# Editing a minibinder against Pachytene checkpoint protein 2 homolog

The target is Pachytene checkpoint protein 2 homolog, from Mesangiospermae.

Target sequence: MVFSESGKLVAKLFQKIQEMVEEENNLVFVLIDEVESLAAARQAALSGSEPSDSIRVVNALLTQMDRLKSWPNVIILTTSNITTAIDIAFVDRADIKAYVGPPTLEARYEILRSCLQELLRAGIVTYPLDQVHFPLLNYSTLKETLHPSETTELEGPLHLSRILLEAAKACEGLSGRALRKLPFLAHAALSNPHVCDPRRFLYTLTETARRELAELNA

Starting binder, the first baseline: DIIREIIARIRQQLSEGQQALIYLPYDDDEDFREFIRALIQAAAEEFSPSPRIRAVVIKDGSIEEFLDS

Computed backbone of the complex, before any changes:
């Protein structure tokens, strides 16, 4: 008889979590990824099509989850990919159900801002020598500064940040993976990829985003 | 805002002991990772300077602390 080696492994994993929980002033997020795979394995094992060790692993995991829930400084997040069937019992137990979809406008803006700042640092995109350079504002600052009724400044401190915001808006619906590939695709689309200013890059990025979305919706 | 809702529920749990189970269906691994980073950042800002935020992932029978480097 093989003792529950899988159960011992699960218990060891949770021992580290319990140590974090017992440390003073910790808030511990425990993410249980791919919960549908665990539920599917348990369902198949109960029908007699899976090894009994799979049942032990799932039961050990559920036991450890229940023990962690007794700690007020533990937040348990269960996750699943929506393309697979999920055990309805997990869904019914949740107090908060929130689809994690494509990046929000704020997330898209910040991802693209970070990408452009890196390209500037690397010299792949360069500021024109004959212009005053203004930093790209973070999203929160841009929203607080940008007034809907104000005139568009063509060369002012908000100019590039506004163009970046429009690029981020044009990216609505793109996954995070597609969004991170977009700067590469835009750079490849430039006629002179060796020297490129931020304004031209952002316009090309916007056009590339529109093309990618049109292909997804075709 | 989903992150604000989760933060509010965390505050309830910390102050009143009303524990919550959160289910986060997703279709892209990178979108999920970015959401979790944003959630952890929001929690750190909300509860700064204490408590310390730790995040671990249980996947494929292993544990990985999500806040690497």
């Amino acid at each position: 008889m093989v003792f529950s080696e899988s159960g011992k492994l699960v218990a060891k994993l949770f021992q580290k979590i319990q140590e974090m929980v017992e440390e003073e002033n910790n808030l511990v997020f425990v993410l249980i990824d791919e919960v549908e795979s665990l539920a599917a394995a348990r369902q198949a094992a109960l029908s007699g099509s899976e090894p009994s060790d799979s049942i032990r692993v799932v039961n050990a995991l559920l036991t450890q989850m229940d023990r962690l829930k007794s700690w007020p400084n533990v937040i348990i997040l269960t996750t699943s990919n929506i393309t697979t069937a999920i055990d309805i019992a997990f869904v019914d137990r949740a107090d908060i159900k929130a689809y994690v979809g494509p990046p929000t406008l704020e997330a898209r803006y910040e991802i693209l801002r970070s990408c452009l700042q890196e390209l500037l640092r690397a010299g792949i995109v360069t500021y024109p020598l004959d212009q005053v350079h203004f930093p790209l504002l973070n999203y929160s600052t841009l929203k607080e500064t940008l007034h809907p009724s104000e005139t568009t400044e063509l060369e002012g401190p908000l100019h590039l940040s506004r163009i970046l915001l429009e690029a981020a808006k044009a990216c609505e619906g793109l996954s995070g993976r597609a969004l991170r590939k977009l700067p590469f695709l835009a750079h490849a689309a430039l006629s002179n990829p060796h020297v490129c200013d931020p304004r031209r890059f952002l316009y090309t990025l916007t056009e590339t985003a529109r093309r990618e979305l049109a292909e997804l919706n075709a | 805002d989903i992150i604000r809702e989760i933060i509010a529920r965390i505050r309830q749990q910390l102050s009143e002991g009303q524990q919550a189970l959160i289910y986060l269906p997703y279709d892209d691994d990178e979108d999920f990772r970015e959401f979790i980073r944003a959630l952890i950042q929001a929690a750190a800002e909300e509860f700064s300077p204490s408590p310390r935020i730790r995040a671990v992932v249980i996947k494929d029978g292993s544990i990985e602390e999500f806040l690497d480097s």

All structures and outcomes here are computed predictions, and none has been checked by experiment.

## Candidate 1

What do the binder edits Ile22Val, Asp31Glu and Ile63Phe do? Ile22, in the first strand, rests on target Leu77 and Ile96. Asp31 hydrogen-bonds to target Gly176's backbone, and Ile63 touches target Leu13 and Ile17.

Result: The modelled interaction gets weaker. Val22 and Phe63 retain those contacts, but the longer Glu31 loses the hydrogen bond, a possible cause.

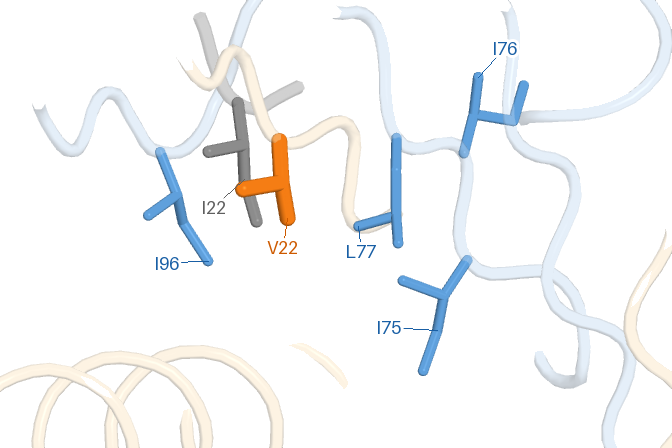
Ile22Val beside target Leu77 and Ile96, with the old side chain gray, the new one orange and target residues blue. These views use one predicted model apiece and draw its polar contacts as dashes; only those that persist from model to model count as bonds in the text.

## Candidate 2

How do Tyr23Phe, Arg54Gly and Ile58Asn fare? Tyr23 lies against target Ile86 and Val91 and hydrogen-bonds to Ser80. In the second strand, Arg54 forms a salt bridge with target Glu23, while Ile58 meets target Phe14, Ile17 and Ile32.

Result: The set is computed to be unfavorable. Phe23 keeps most of its packing without the Ser80 bond. Gly54 and Asn58 give up side-chain contacts and some backbone pairing, probably loosening the second strand.

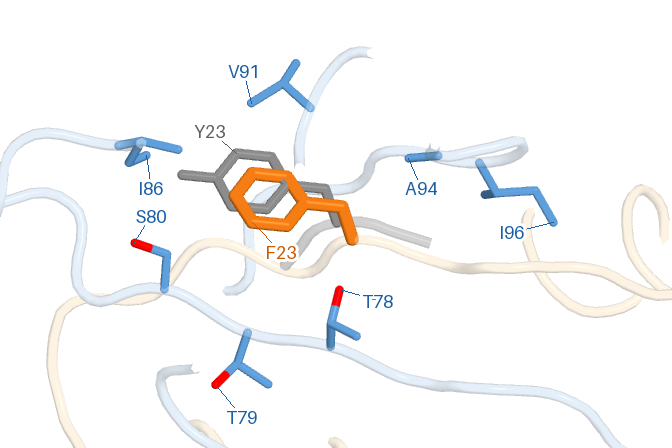
Tyr23Phe with target Ser80, Ile86 and Val91.

## Candidate 3

What about Ile6Met, Ile10Val and Leu21Ile? In the first helix, Ile6 grazes target Ile96, and Ile10 touches target Leu27, Phe29 and Ile75. Leu21 sits against target Ile76, Arg93 and Ala94.

Result: The score is essentially level, and the baseline stays. Met6 remains peripheral, Val10 keeps its partners, and Ile21 adds target Met65 and Lys69. These hydrophobic swaps seem to preserve the fit.

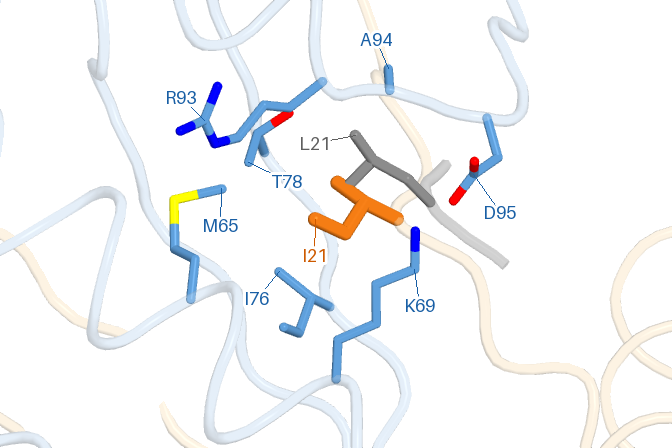
Leu21Ile among target Met65, Lys69, Ile76 and Arg93.

## Candidate 4

Do Glu5Ala, Arg9Leu, Ala55Asp and Ile58Leu help? Glu5 brushes target Ile96, and Arg9 leans on it. Ala55 skims target Phe29 and Leu31, while Ile58 pairs its backbone with target Leu31 and Asp33.

Result: This candidate is inferior by the score. Leu58 trades target Phe14 and Ile17 for Val35 and Leu38 and loses the Leu31 pairing. Asp55 puts charge beside a hydrophobic surface. Either could contribute.

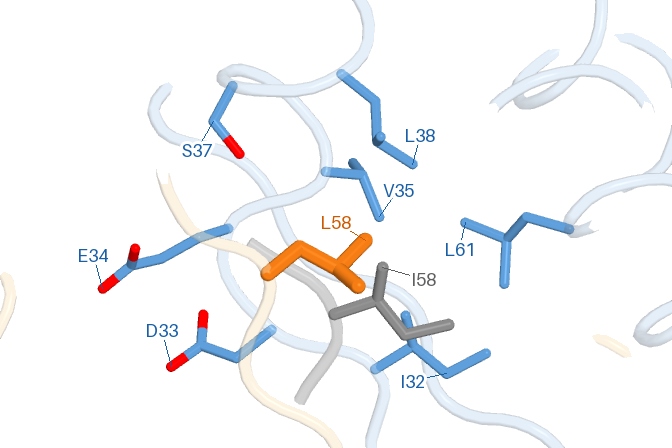
Ile58Leu near target Ile32, Val35 and Leu38, with the old binder laid onto the new pose.

## Candidate 5

What follows from Ile2Thr, Tyr23Met, Arg52Ala and Arg54Tyr? Ile2 touches target Ala98, and Tyr23's ring meets target Ile86. Both arginines pair through their backbones with target Leu27.

Result: The binder is far less likely to bind, by the model. No reliable placement emerges, so contacts cannot explain the drop.

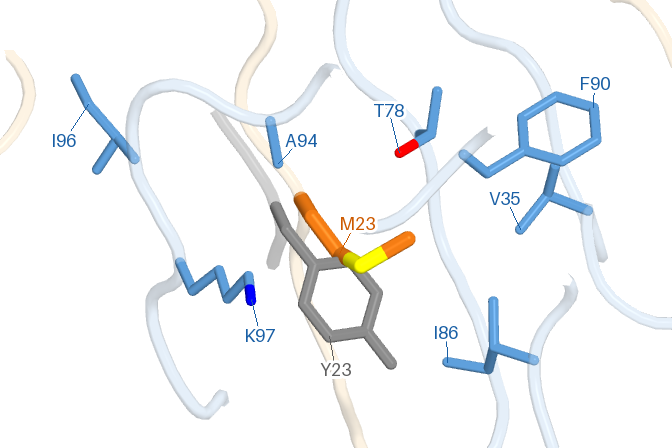
Tyr23Met with target Thr78, Ile86 and Lys97.

## Candidate 6

How does the binder respond to Ile58Asn, Lys59Glu and Glu65Asp? Ile58 covers target Phe14 and Ile32, Lys59 forms salt bridges with target Asp33 and Glu34, and Glu65 just reaches target Met20.

Result: The modelled interaction weakens. Asn58 abandons the hydrophobic patch, Asp65 has no steady partner, and Glu59 faces target Glu34. Lost packing and charge repulsion are both plausible causes.

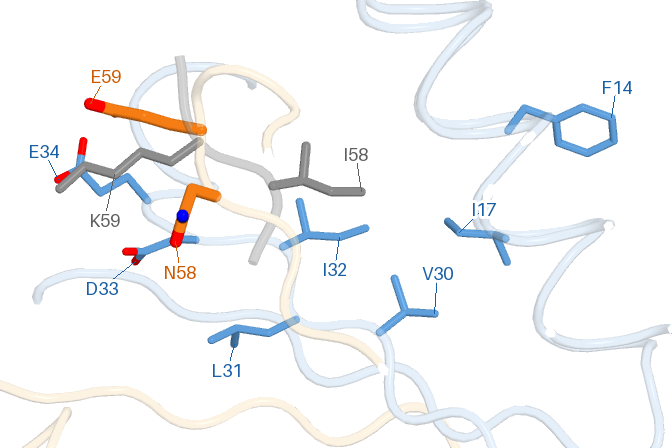
Ile58Asn and Lys59Glu near target Phe14, Ile32, Asp33 and Glu34.

## Candidate 7

What happens with Tyr23Gln, Tyr26Glu and Arg54Phe? The first-strand tyrosines flank target Ser80, with Tyr26 also touching target Thr79 and Asn81. Arg54 lies across target Met20 and Val28.

Result: These edits are computed to be strongly unfavorable. The model cannot place the binder with confidence. Losing both rings and a salt bridge may be responsible, but no contacts confirm this.

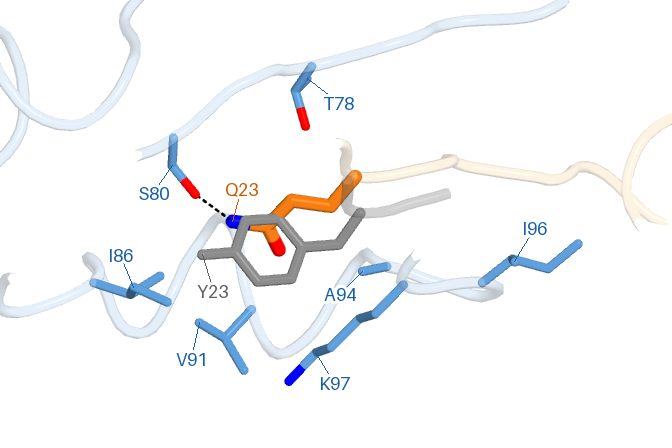
Tyr23Gln with target Ser80, Ile86 and Val91.

## Candidate 8

Where do Ile22Asn, Leu24Tyr, Asp31Gln and Phe32Thr lead? Ile22 and Leu24 contact target Leu77 and pair with Thr78. In the second helix, Asp31 bonds to target Gly176, and Phe32 touches target Leu31 and Thr79.

Result: By the score, the candidate is inferior. Asn22 and Tyr24 lose their backbone pairing, Thr32 hardly makes contact, and Gln31 bonds to target Gly101 instead. Polar groups probably suit this hydrophobic stretch poorly.

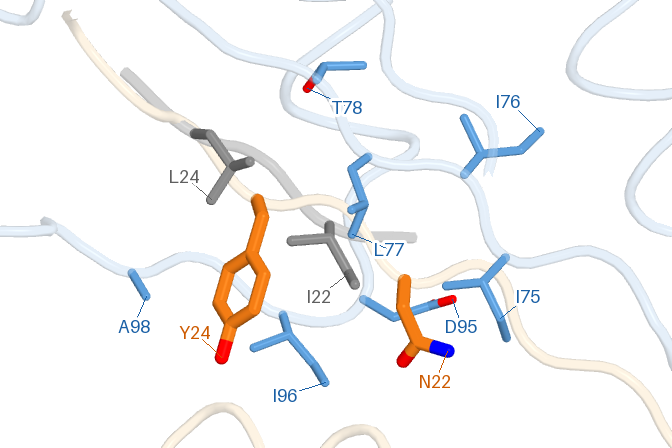
Leu24Tyr and Ile22Asn near target Leu77, Thr78 and Ile96.

## Candidate 9

What is the effect of Gln13Phe, Tyr23Val, Tyr26Asn and Ala43Tyr? Gln13 hydrogen-bonds to the backbone of target Pro72 and Val74. Both tyrosines meet target Ser80, and Ala43 touches target Phe29.

Result: The modelled interaction gets much weaker. Phe13 loses those bonds, and Val23 and Asn26 scarcely reach the target. Tyr43 adds contacts, apparently too little to offset a loosened first strand.

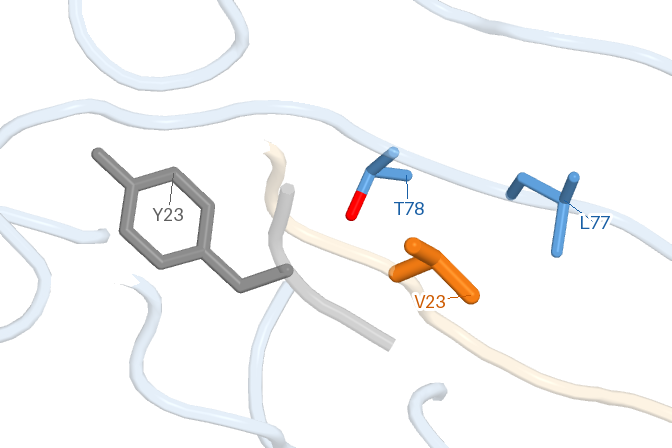
Tyr23Val near target Leu77 and Thr78, with the old binder laid onto the new pose.

## Candidate 10

What do Glu5Tyr, Leu21Thr, Phe32Leu and Phe47Gln bring? Glu5 grazes target Ile96, and Leu21 meets target Ile76, Arg93 and Ala94. Phe32 touches target Leu31 and Thr79, and loop residue Phe47 touches target Leu27.

Result: The set is computed to be favorable and becomes the baseline. Thr21 keeps the old contacts, while the other edited residues touch less. Binder Arg9 gains a hydrogen bond to target Asp95's backbone. Threonine's preference for strands may help, but the contacts give no clear explanation.

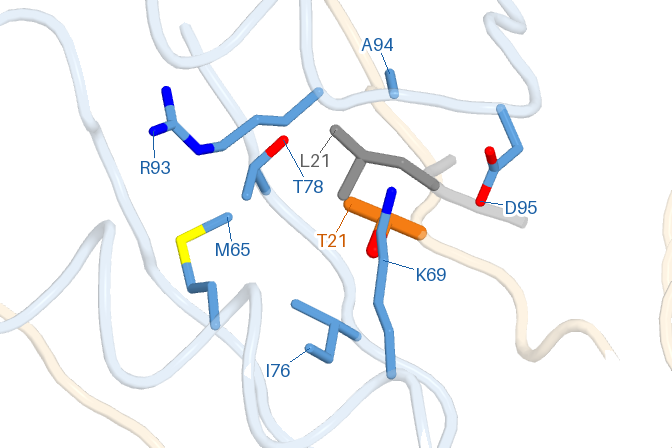
Leu21Thr among target Ile76, Arg93, Ala94 and Asp95.

## Candidate 11

How do Glu34Lys, Ile53Ala, Ala55Lys and Ile58Val compare? Binder Glu34 forms a salt bridge with target Arg180. Ile53 rests on target Leu27 and Phe29, Ala55 skims the latter, and Ile58 meets target Phe14 and Ile32.

Result: Binding becomes much less likely, by the model, which finds no dependable arrangement. Trimming the second strand's hydrophobic side chains is one possible cause.

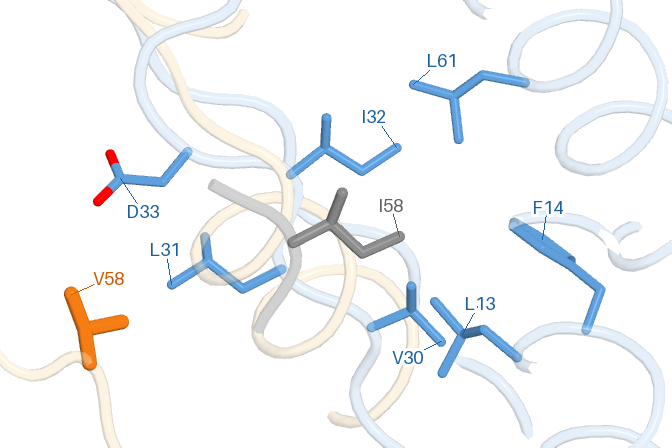
Ile58Val near target Phe14 and Ile32, with the variant laid onto the baseline's pose.

## Candidate 12

What comes of Ile6Trp, Gln19Phe, Asp27Gln and Arg54Asn? Ile6 now touches target Ile96 and Ala98. Loop residue Gln19 hydrogen-bonds to target Trp71 and Pro72, Asp27 meets target Ile82, and Arg54 attracts target Glu23.

Result: The candidate is markedly inferior by the score. Trp6 and Gln27 keep similar partners, but Phe19 loses its hydrogen bonds and Asn54 the salt bridge. Those polar losses may matter most.

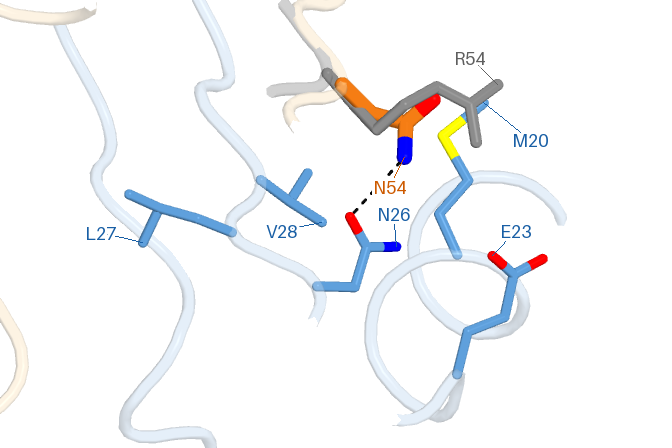
Arg54Asn beside target Met20, Glu23 and Asn26.

## Candidate 13

What changes with Ile6Phe, Phe35Trp, Ala43Ile and Arg52Tyr? The first three positions touch target Ala98, Val100 and Phe29, respectively. Arg52 now has its own salt bridge to target Glu23.

Result: The computed effect is strongly unfavorable. The enlarged helix residues gain no partners, and Tyr52 loses the salt bridge. Crowding may add to that loss, though the contacts do not show it.

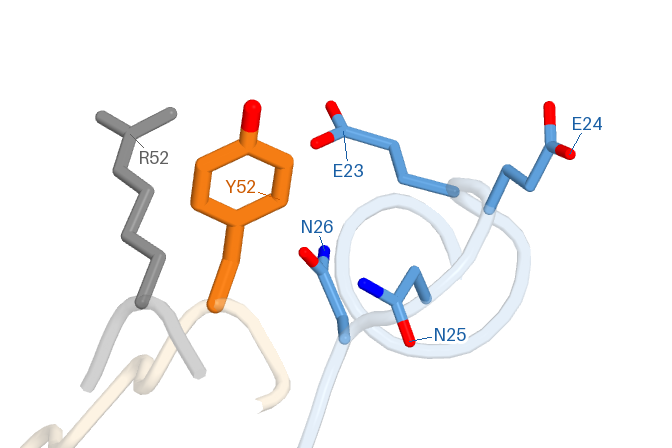
Arg52Tyr near target Glu23, Asn25 and Asn26.

## Candidate 14

How about Leu24Trp, Tyr26Thr, Ile40Val and Arg52Asn? Leu24 nestles among target Leu77, Ala98 and Val100, and Tyr26 pairs with target Ser80 and Ile82. Ile40 touches target Phe29, and Arg52 reaches target Glu23.

Result: The modelled interaction weakens sharply. The binder shifts, Trp24 packs only against target Val100, Thr26 loses its pairing, and Asn52 lacks the salt bridge. Tryptophan may be too bulky here.

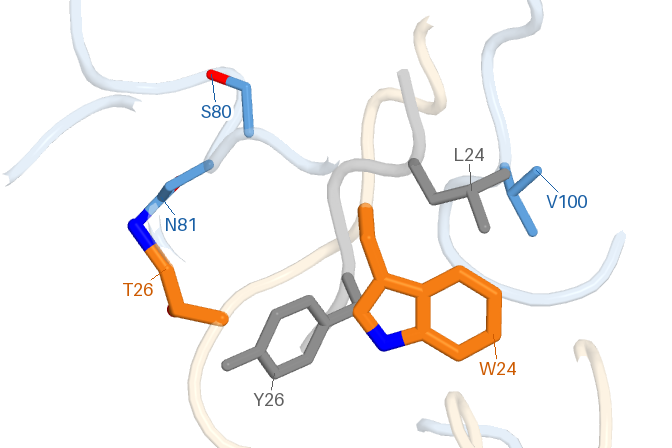
Leu24Trp and Tyr26Thr near target Ser80, Asn81 and Val100, with the old binder laid onto the new pose.

## Candidate 15

What do Gln19Ser, Tyr23Phe and Pro51Trp do together? Gln19 lies against target Lys69, Trp71 and Pro72. Tyr23 hydrogen-bonds to target Ser80, and loop residue Pro51 touches target Asn25 and Leu27.

Result: This candidate is superior by the score and becomes the baseline. Ser19 hydrogen-bonds to target Leu68 and pairs its backbone with Lys69 and Trp71, perhaps because a smaller residue lets the loop approach. Trp51 adds target Asn26. Phe23 keeps the ring's packing, suggesting that the hydroxyl is dispensable and that candidate 2 suffered from its other edits.

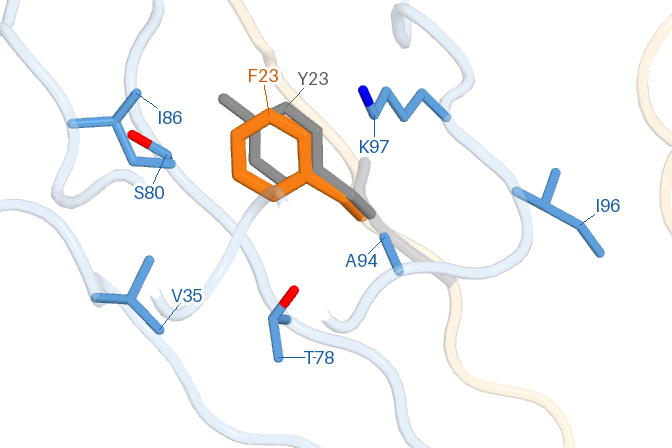
Tyr23Phe with target Thr78, Ser80, Ile86 and Lys97.

## Candidate 16

How do Tyr26Val, Asp27Met and Asp60Trp turn out? Tyr26 spans target Thr79, Ser80 and Asn81, Asp27 touches target Ile82, and loop residue Asp60 has no steady partner.

Result: By the model, the binder is far less likely to bind. Trp60 reaches target Ser37 and Leu38, but Met27 loses contact and Val26 its backbone pairing. Tyrosine probably helps seat this end of the strand.

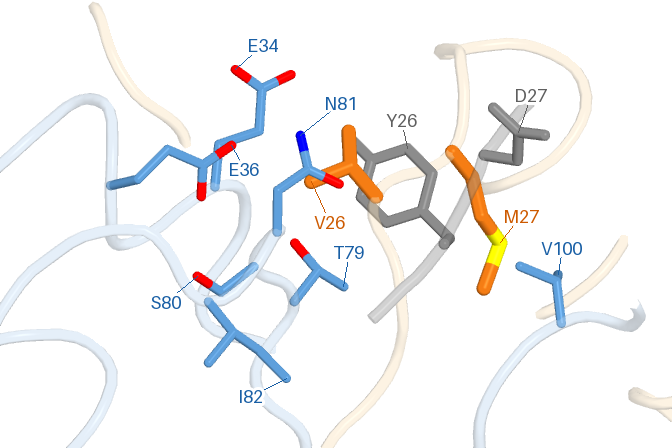
Tyr26Val and Asp27Met near target Ser80, Asn81 and Ile82.

## Candidate 17

What difference do Ile6Val, Arg9Ile and Asp60Lys make? Ile6 touches target Ala98, Arg9 bonds to target Asp95 and leans on Ile96, and Asp60 is free of contacts.

Result: The modelled interaction is about unchanged, so the baseline stands. Val6 recedes and Ile9 loses the hydrogen bond, while Lys60 reaches target Ser37 and Leu38. These changes may be minor or may cancel.

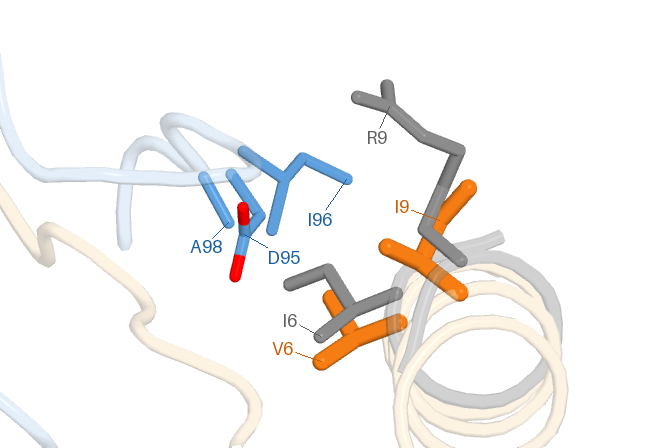
Arg9Ile and Ile6Val beside target Asp95, Ile96 and Ala98.

## Candidate 18

What results from Glu30Asp, Glu34Arg and Pro49Gly? Both second-helix glutamates form salt bridges with target Arg180, while Pro49 has no lasting target contact.

Result: The edits are computed to be roughly neutral and are not kept. Asp30 retains its salt bridge, Arg34 touches target Ile111 instead, and Gly49 stays free. An acid at position 30 may suffice.

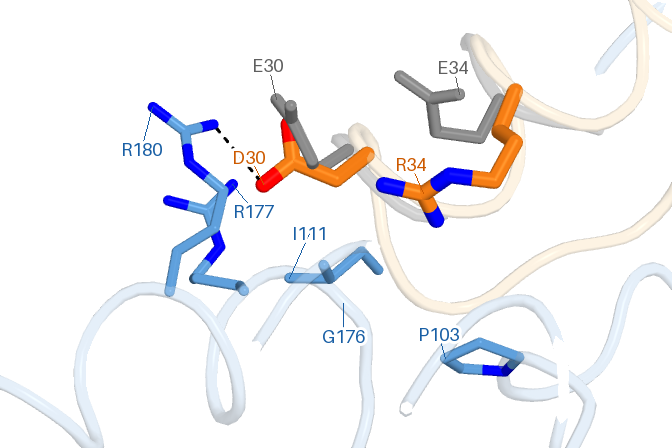
Glu30Asp and Glu34Arg near target Ile111, Gly176 and Arg180.

## What this target wants

The best design is candidate 15, which carries Glu5Tyr, Gln19Ser, Leu21Thr, Tyr23Phe, Phe32Leu, Phe47Gln and Pro51Trp. It is superior to the start by the score, with a confidently predicted interface.

Final sequence: DIIRYIIARIRQQLSEGQSATIFLPYDDDEDLREFIRALIQAAAEEQSPSWRIRAVVIKDGSIEEFLDS

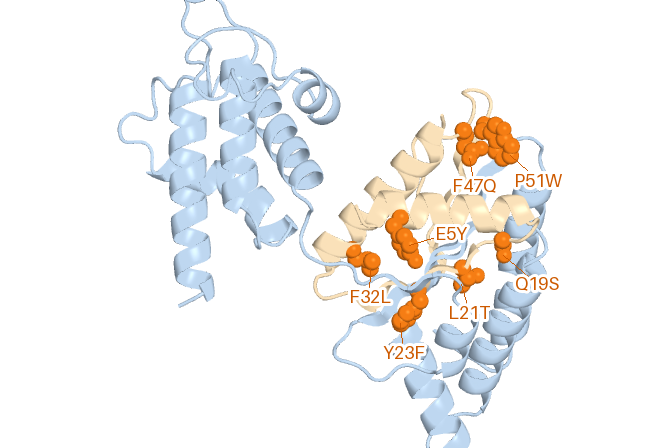
The final complex, with the target pale blue, the binder pale orange and side chains that differ from the start as orange spheres.

Because edits come in groups, each position's role is an inference. The predictions favor two binder strands that pair with the target's own. The first runs between target residues 74–82 and 95–100. It does best with small Ser19 leading in, Thr21, hydrophobic Ile22 and Leu24, an aromatic ring at 23, and Tyr26. The second follows target residues 25–33, with Ile53 and Ile58 on hydrophobic patches and Arg52 and Arg54 near target Glu23.

Around these strands, the predictions favor binder Asp31 beside target Gly176, an acid at binder position 30 facing target Arg180, and modest side chains at binder positions 6 and 43. They disfavor a polar residue at binder position 22, an aromatic at 24, an acid at 59, loss of the ring at 23 or 26, and every tested replacement of Arg52, Arg54 or Ile58. New peripheral contacts do not appear to repay lost strand pairing.